User: What is the target?

Reply: It is a NifU N-terminal domain-containing protein from Mycoplasma amphoriforme, of the NIF system for iron-sulfur cluster assembly.

User: Here are the sequences.

Target: MDNFDFYLKIKDHQIIDIKYCGEGCVISISANEILCENILEKSQTKAIKIFENFLQLVTTGKPILKSALPEIFFVFDKLYLQPGRINCASLATNSLLKFLESHS

Starting nanobody: QVQLQESGGGLVQPGGSLRLSCAASGSPFSDYVLGWYRQAPGKQREPVAISMDERMKGYAEPVKGRFTISRDNAQNKVYLQMNSLKPEDTAVYYCWLVTYEPPRGSWGQGTQVTVSS

Modelled complex:
């Protein structure tokens, strides 16, 4: 069972720190690590675009706008062919997106 | 605790090949995500290749078809075979590993790859 807590520090509309703790499958941990490394020091707006494009990628195999999504995330571009693993990859992103959208 | 030891960097002419390796110490890692990032002077660190499991591997667009990531789970090693090297491949290459305990990614020290005529 995947269970993660994320901790963010935001200053001047930028994500200046992000950490998480918890447990889960390798796919969810990999997604969390890639998310943290790629939204650090990004604006909230840019992070939201990354989240939206990542969610589209893992569910459909394509982002909304390819240039908005860092290249590393495309390792997940065939995950949509494995429906049982999509939730593992998207859990943290869904929660973070809701959080940032409600506090922007 | 996972410790990462990189090797195989060096100076090579354009069109040449290098094989990077990274030894990960600790428990057997058959389920771990393994990868390589690189950072060129004055640029952000960028992903090069990732192995999510035995079947799911991904490559950055500039290296697709030229670089191959592979893993040896029995020896806890990950490799990056770099063929048809170009000057724009010049960078410090970092081994990257995701662990279950603690649930985080770890970076190696980096190994320099220089492609120069």
């Amino acid at each position: 069972m995947d269970n993660f807590d994320f901790y963010l520090k935001i200053k001047d509309h930028q994500i200046i720190d992000i950490k998480y703790c918890g447990e889960g499958c390798v796919i969810s941990i990999s997604a969390n690590e890639i998310l943290c490394e790629n939204i650090l020091e990004k604006s909230q707006t840019k992070a939201i675009k990354i989240f939206e494009n990542f969610l589209q990628l893992v569910t459909t195999g394509k982002p909304i706008l390819k240039s908005a999504l860092p290249e590393i995330f495309f390792v997940f571009d065939k995950l949509y062919l494995q429906p049982g693993r999509i939730n593992c990859a998207s859990l943290a992103t869904n929660s973070l997106l809701k959080f940032l959208e409600s506090h922007s | 605790q996972v410790q990462l030891q990189e090797s195989g960097g060096g100076l090579v002419q354009p069109g040449g090949s290098l094989r990077l390796s990274c030894a990960a110490s600790g428990s057997p890692f058959s389920d771990y995500v393994l990868g390589w990032y690189r950072q060129a002077p004055g640029k952000q660190r960028e992903p090069v290749a990732i192995s999510m499991d035995e079947r799911m591997k991904g490559y950055a667009e500039p290296v697709k078809g030229r670089f191959t990531i592979s893993r040896d789970n029995a020896q806890n090693k990950v490799y990056l075979q770099m063929n048809s090297l170009k000057p724009e491949d010049t960078a410090v290459y970092y081994c990257w590993l995701v662990t279950y305990e603690p649930p985080r990614g770890s970076w190696g020290q980096g190994t320099q790859v220089t492609v120069s005529s």

Where is the site?

Reply: It is mostly helical, spanning target Val26 to Glu37 and Glu71 to Arg85, with a neighboring strand and loops. Every structure and outcome here is computed, and none is measured. Numbering runs sequentially along each chain, without an antibody scheme.

User: What happens with nanobody mutations Asp31 to Trp and Trp96 to Met?

Reply: The mutant ranks worse and has no reliable pose. In the parent sequence, Trp96 in CDR3 rests against target Glu33, while Asp31 in CDR1 has no steady partner. Either mutation could be responsible.

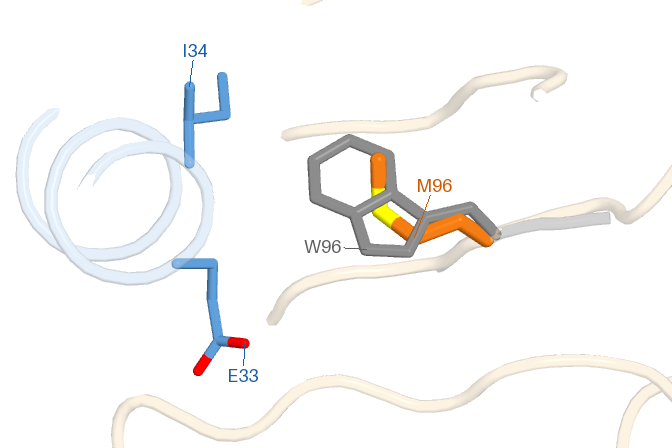
Trp96 to Met near target Glu33 and Ile34, with the old side chain gray, the new one orange and target residues blue. The close-ups each come from a single predicted structure, whose polar contacts are dashed; the text counts only contacts that most of the models share.

User: Tyr32 to Leu with Thr99 to Asp?

Reply: This pair scores below the parent sequence, and its placement is uncertain. Tyr32 only grazes target Val26 and Thr99 makes no consistent contact, so the contacts explain little.

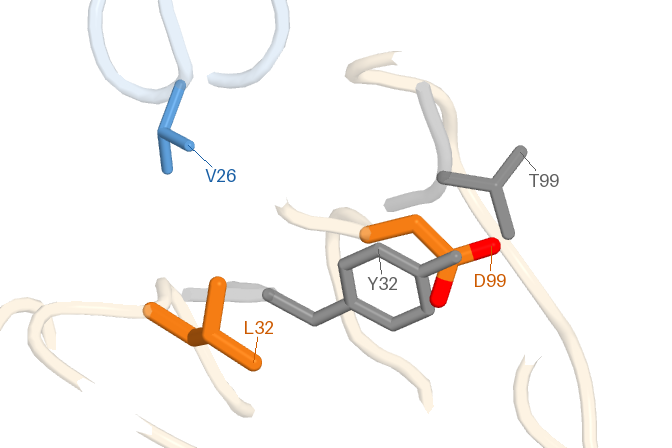
Tyr32 to Leu and Thr99 to Asp, with target Val26.

User: Met52 to Tyr, in CDR2?

Reply: It is less likely to bind, by the model. Met52 nestles among target Ile27, Val75 and Phe76, whereas the mutant cannot be placed confidently. A rigid ring with a hydroxyl may fit that hydrophobic patch poorly.

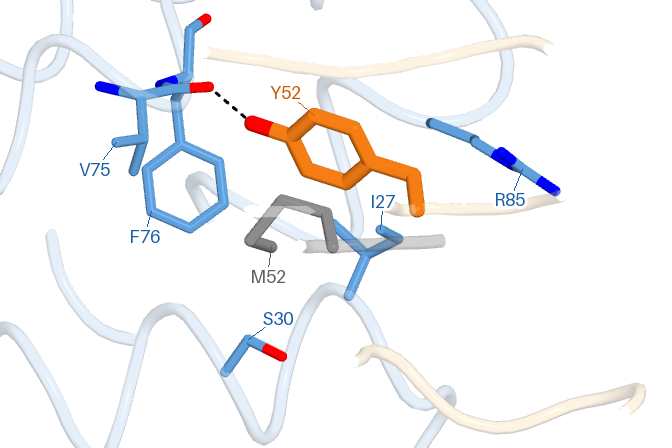
Met52 to Tyr among target Ile27, Val75 and Phe76.

User: Val98 to Thr?

Reply: The mutant is inferior by the score. Val98 in CDR3 leans on target Ile29, and with threonine the pose becomes doubtful. The shapes are similar, which suggests that a hydroxyl is unwelcome against this nonpolar surface.

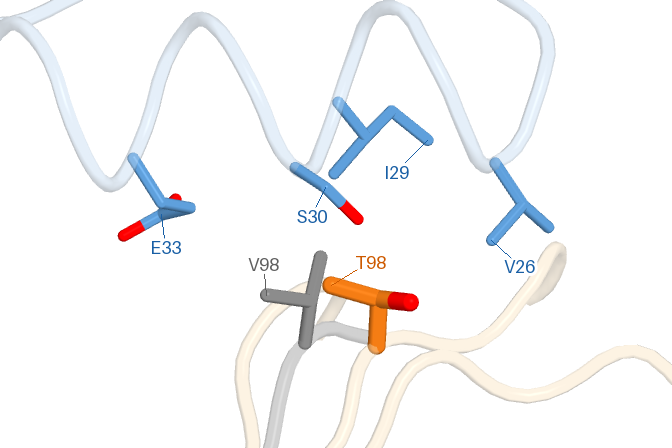
Val98 to Thr beside target Val26 and Ile29.

User: Asp53 to Thr?

Reply: Predicted binding is weaker. Asp53 in CDR2 forms a salt bridge with target Arg85. Neutral threonine cannot supply that charge, which may be why no dependable pose emerges.

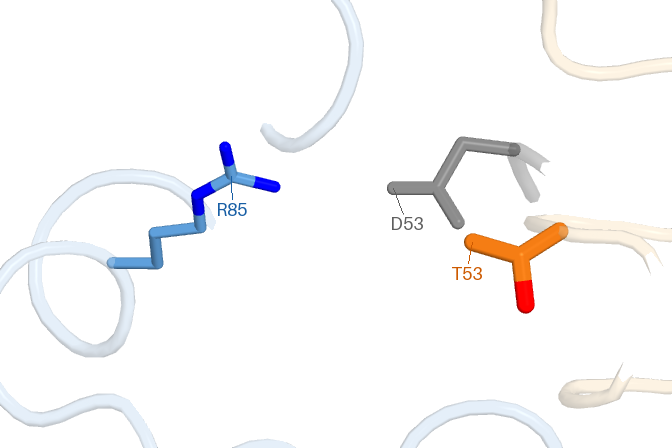
Asp53 to Thr, with target Arg85.

User: Val33 to Ile with Gly58 to Ala?

Reply: Together they rank worse, leaving the pose unresolved. Val33 in CDR1 sits against target Val26 and Ser30, and Gly58 in CDR2 skims target Val75. Both mutations add bulk, so crowding at either is plausible.

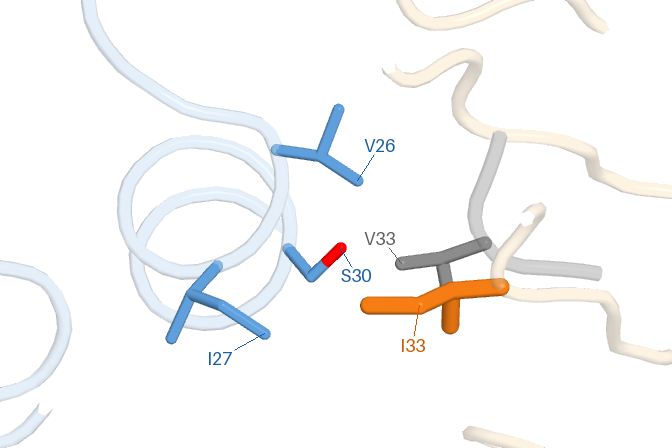
Val33 to Ile near target Val26, Ile27 and Ser30.

User: Lys57 to Thr with Tyr100 to Glu?

Reply: This mutant scores above the parent sequence and replaces it. Position 57 in CDR2 brushes target Val75 before and after. In CDR3, Tyr100 lies against target Val26, while Glu100 meets Cys25 instead. Framework Tyr37 also gains contact with target Glu37. Neither mutation can take the credit alone.

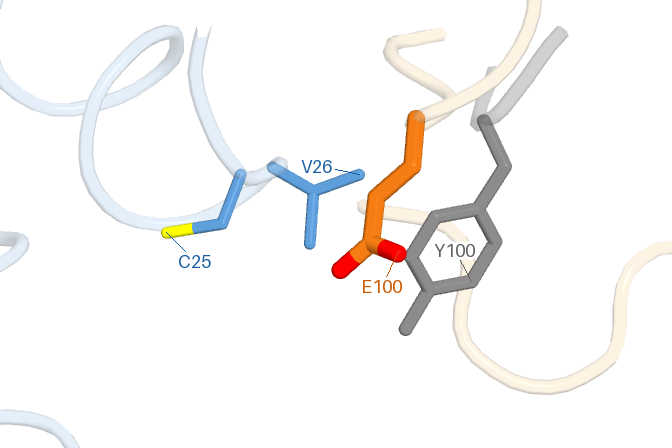
Tyr100 to Glu beside target Cys25 and Val26.

User: Met56 to Glu?

Reply: It ranks far worse. Met56 in CDR2 covers target Leu79, and the mutant has no trustworthy pose. Putting a carboxylate against leucine probably costs hydration without offering a partner for the charge.

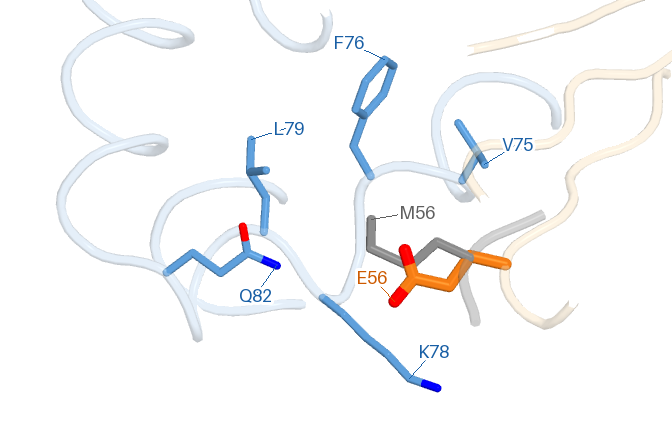
Met56 to Glu near target Phe76, Lys78 and Leu79.

User: Arg55 to Lys with Arg104 to Tyr?

Reply: The pair is predicted to bind more tightly and is carried forward. Position 55 in CDR2 trades a glancing contact with target Gln82 for one with Lys78. In CDR3, Arg104 contacts target Ile29; Tyr104 keeps that, adds Tyr20 and Cys21, and hydrogen-bonds to the Gly22 backbone. Nanobody Glu100 shifts from target Cys25 to Ile29, and Trp96 leaves target Ser30. Tyrosine's wider reach is a plausible cause, though it is not isolated.

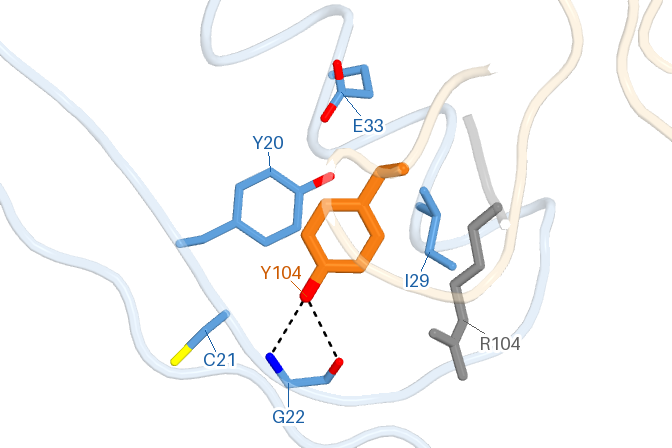
Arg104 to Tyr with target Tyr20, Cys21, Gly22 and Ile29.

User: Asp31 to Ile?

Reply: The mutant scores far below the parent sequence. Asp31 only just reaches target Val26, and isoleucine has no steady contact. That hardly explains so large a drop, although an exposed hydrophobic group might disturb CDR1.

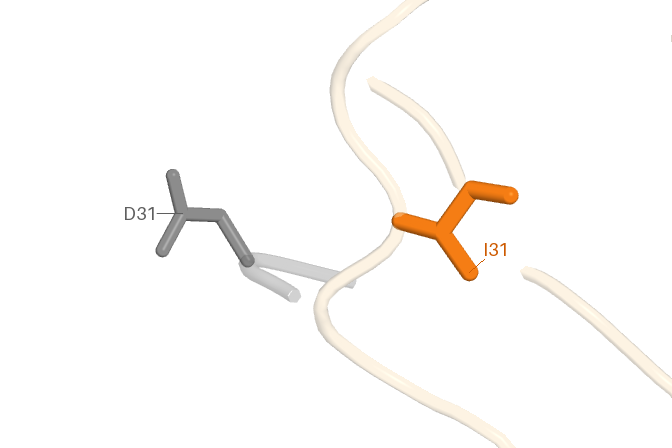
Asp31 to Ile, with no target residue close enough to draw.

User: Val33 to Gly?

Reply: By the model, it is far less likely to bind. Valine's packing against target Val26 and Ser30 dwindles to a faint touch, probably leaving a gap. Nanobody Ile50 also loses target Val75, and Tyr37 loses its hydrogen bond to target Glu37, though nanobody Gln44 gains one to target Glu41.

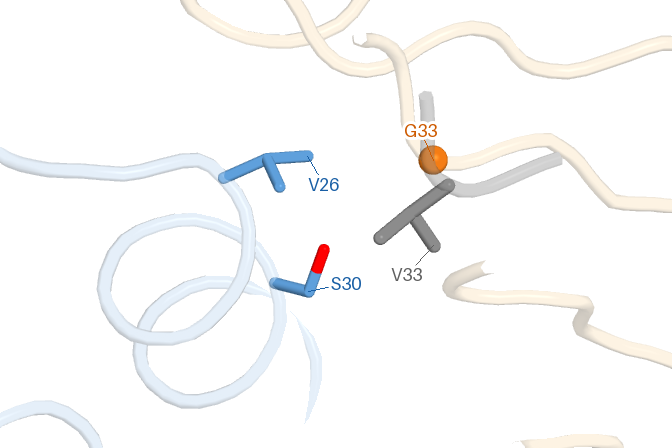
Val33 to Gly beside target Val26 and Ser30.

User: Met52 to Arg with Val98 to Asp?

Reply: This combination is far inferior by the score and has no credible pose. In the parent sequence, Met52 contacts target Ile27, Ser30, Val75 and Phe76, and Val98 contacts target Val26 and Ile29. Both mutations put charge against largely nonpolar surface, so either could account for it.

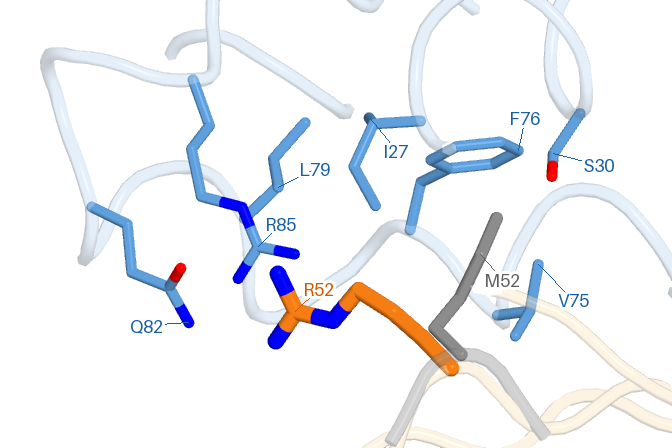
Met52 to Arg among target Ile27, Ser30, Val75 and Phe76.

User: Thr57 to Phe with Tyr104 to His?

Reply: The mutant ranks far worse. Thr57 grazes target Phe74 and Val75, and phenylalanine grazes only Val75. His104 keeps target Ile29 but gives up Tyr20, Cys21 and the Gly22 hydrogen bond, while nanobody Glu100 loses Ile29. The shorter histidine may not reach the strand, but Phe57 could also contribute.

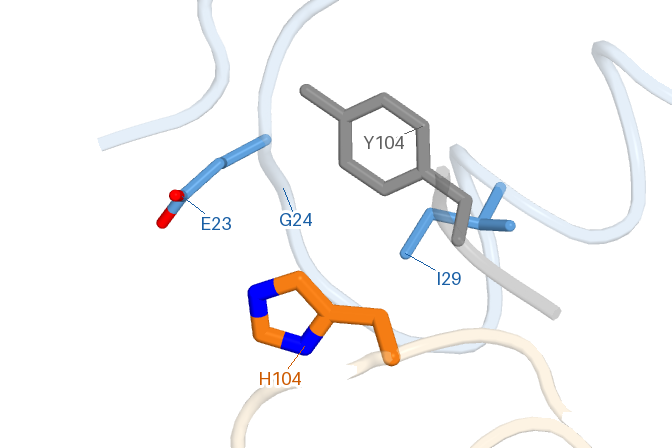
Tyr104 to His near target Glu23, Gly24 and Ile29.

User: Met52 to Leu?

Reply: Leucine ranks better, giving a new parent sequence. It retains methionine's contacts with target Ile27, Val75 and Phe76 and drops Ser30. With tyrosine faring worse here, the patch seems to suit a medium-sized aliphatic side chain, and leucine has less flexibility to lose than methionine.

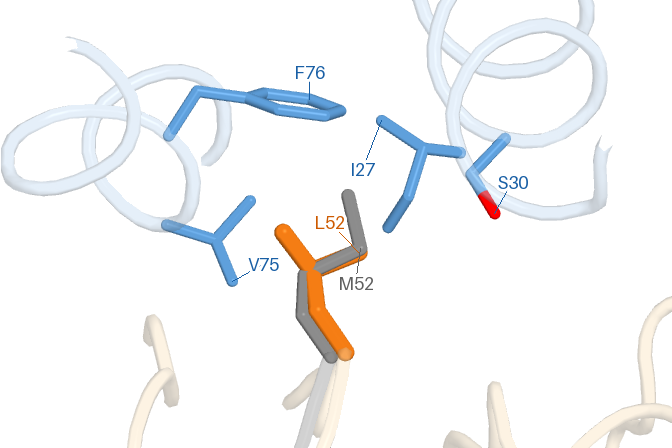
Met52 to Leu among target Ile27, Ser30, Val75 and Phe76.

User: Pro102 to Glu?

Reply: It is predicted to bind more weakly. Neither residue holds a target contact, but nanobody Glu100 loses target Val26 and Ile29, and Tyr104 loses Ile29, while Trp96 regains target Ser30. Proline may shape CDR3 so that its neighbors can reach.

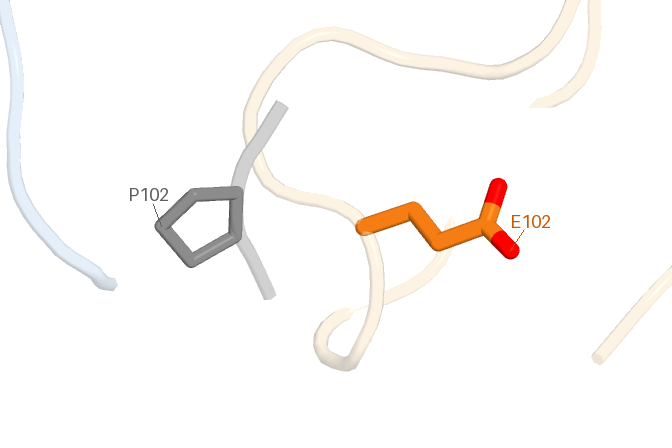
Pro102 to Glu, with no target residue near enough to show.

User: Val33 to Asp with Ile50 to Trp?

Reply: These score far below the parent sequence, with no convincing pose. Val33 rests on target Val26 and Ser30, and Ile50 in CDR2 fits against target Ile34, Ile72 and Val75. A buried charge, an oversized ring or both could be the cause.

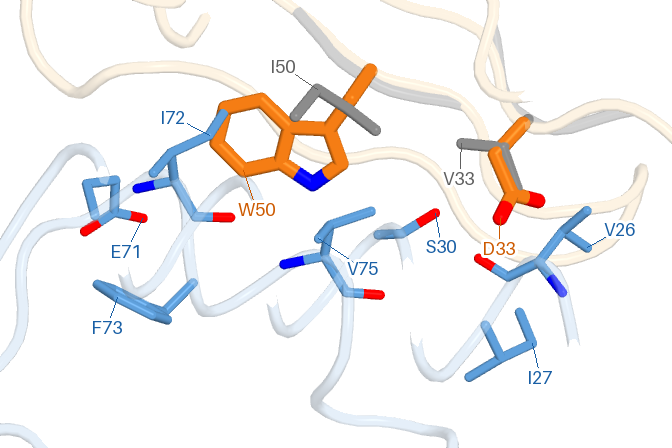
Val33 to Asp and Ile50 to Trp, with target Val26, Ser30, Ile72 and Val75.

User: Gly105 to Pro?

Reply: The mutant is superior by the score and is kept. Gly105 has no steady partner, and proline lightly touches target Glu33, while nanobody Glu100 loses target Val26 and Ile29. The contacts do not explain the gain; proline may stiffen CDR3.

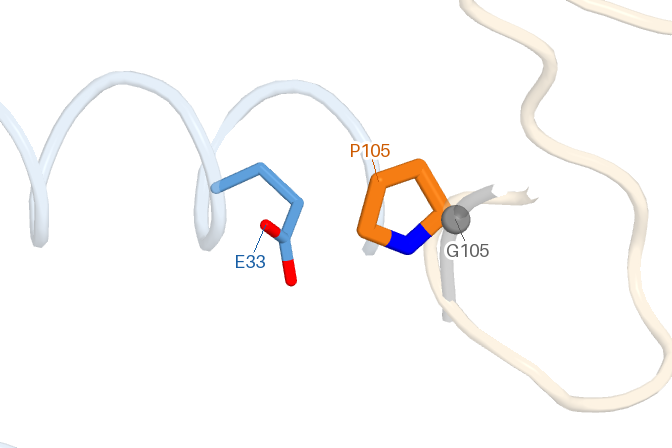
Gly105 to Pro beside target Glu33.

User: Which design is best overall?

Reply: That last mutant, which ranks far better than the start and has a confidently predicted interface. It carries Met52 to Leu, Arg55 to Lys, Lys57 to Thr, Tyr100 to Glu, Arg104 to Tyr and Gly105 to Pro.

Final nanobody: QVQLQESGGGLVQPGGSLRLSCAASGSPFSDYVLGWYRQAPGKQREPVAISLDEKMTGYAEPVKGRFTISRDNAQNKVYLQMNSLKPEDTAVYYCWLVTEEPPYPSWGQGTQVTVSS

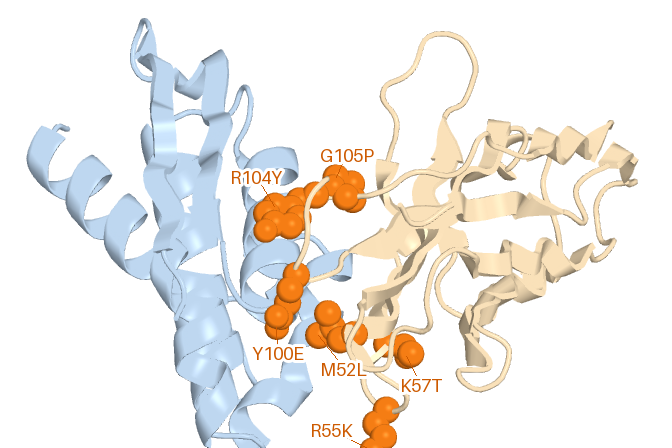
The final complex, with the target pale blue, the nanobody pale orange and side chains that differ from the start as orange spheres.

User: What does this target want from a binder?

Reply: The predictions favor a hydrophobic center of modestly sized side chains. Nanobody Val33 and Val98 cover target Val26, Ile29 and Ser30; Ile50 and Leu52 cover target Ile27, Ile34, Ile72, Val75 and Phe76; and Met56 covers target Leu79.

Around that center, they favor an acid at nanobody position 53 for target Arg85 and prolines at 102 and 105. Tyrosine at 104, reaching target Tyr20 and Ile29, looks useful but is never changed alone. Framework Tyr37 hydrogen-bonds to target Glu37 and Lys64 pairs with target Glu71, though neither is varied.

They disfavor glycine at nanobody position 33, tyrosine at 52, threonine at 53 or 98, glutamate at 56 and isoleucine at 31. Paired mutations also caution, less conclusively, against charge or extra bulk in the hydrophobic center.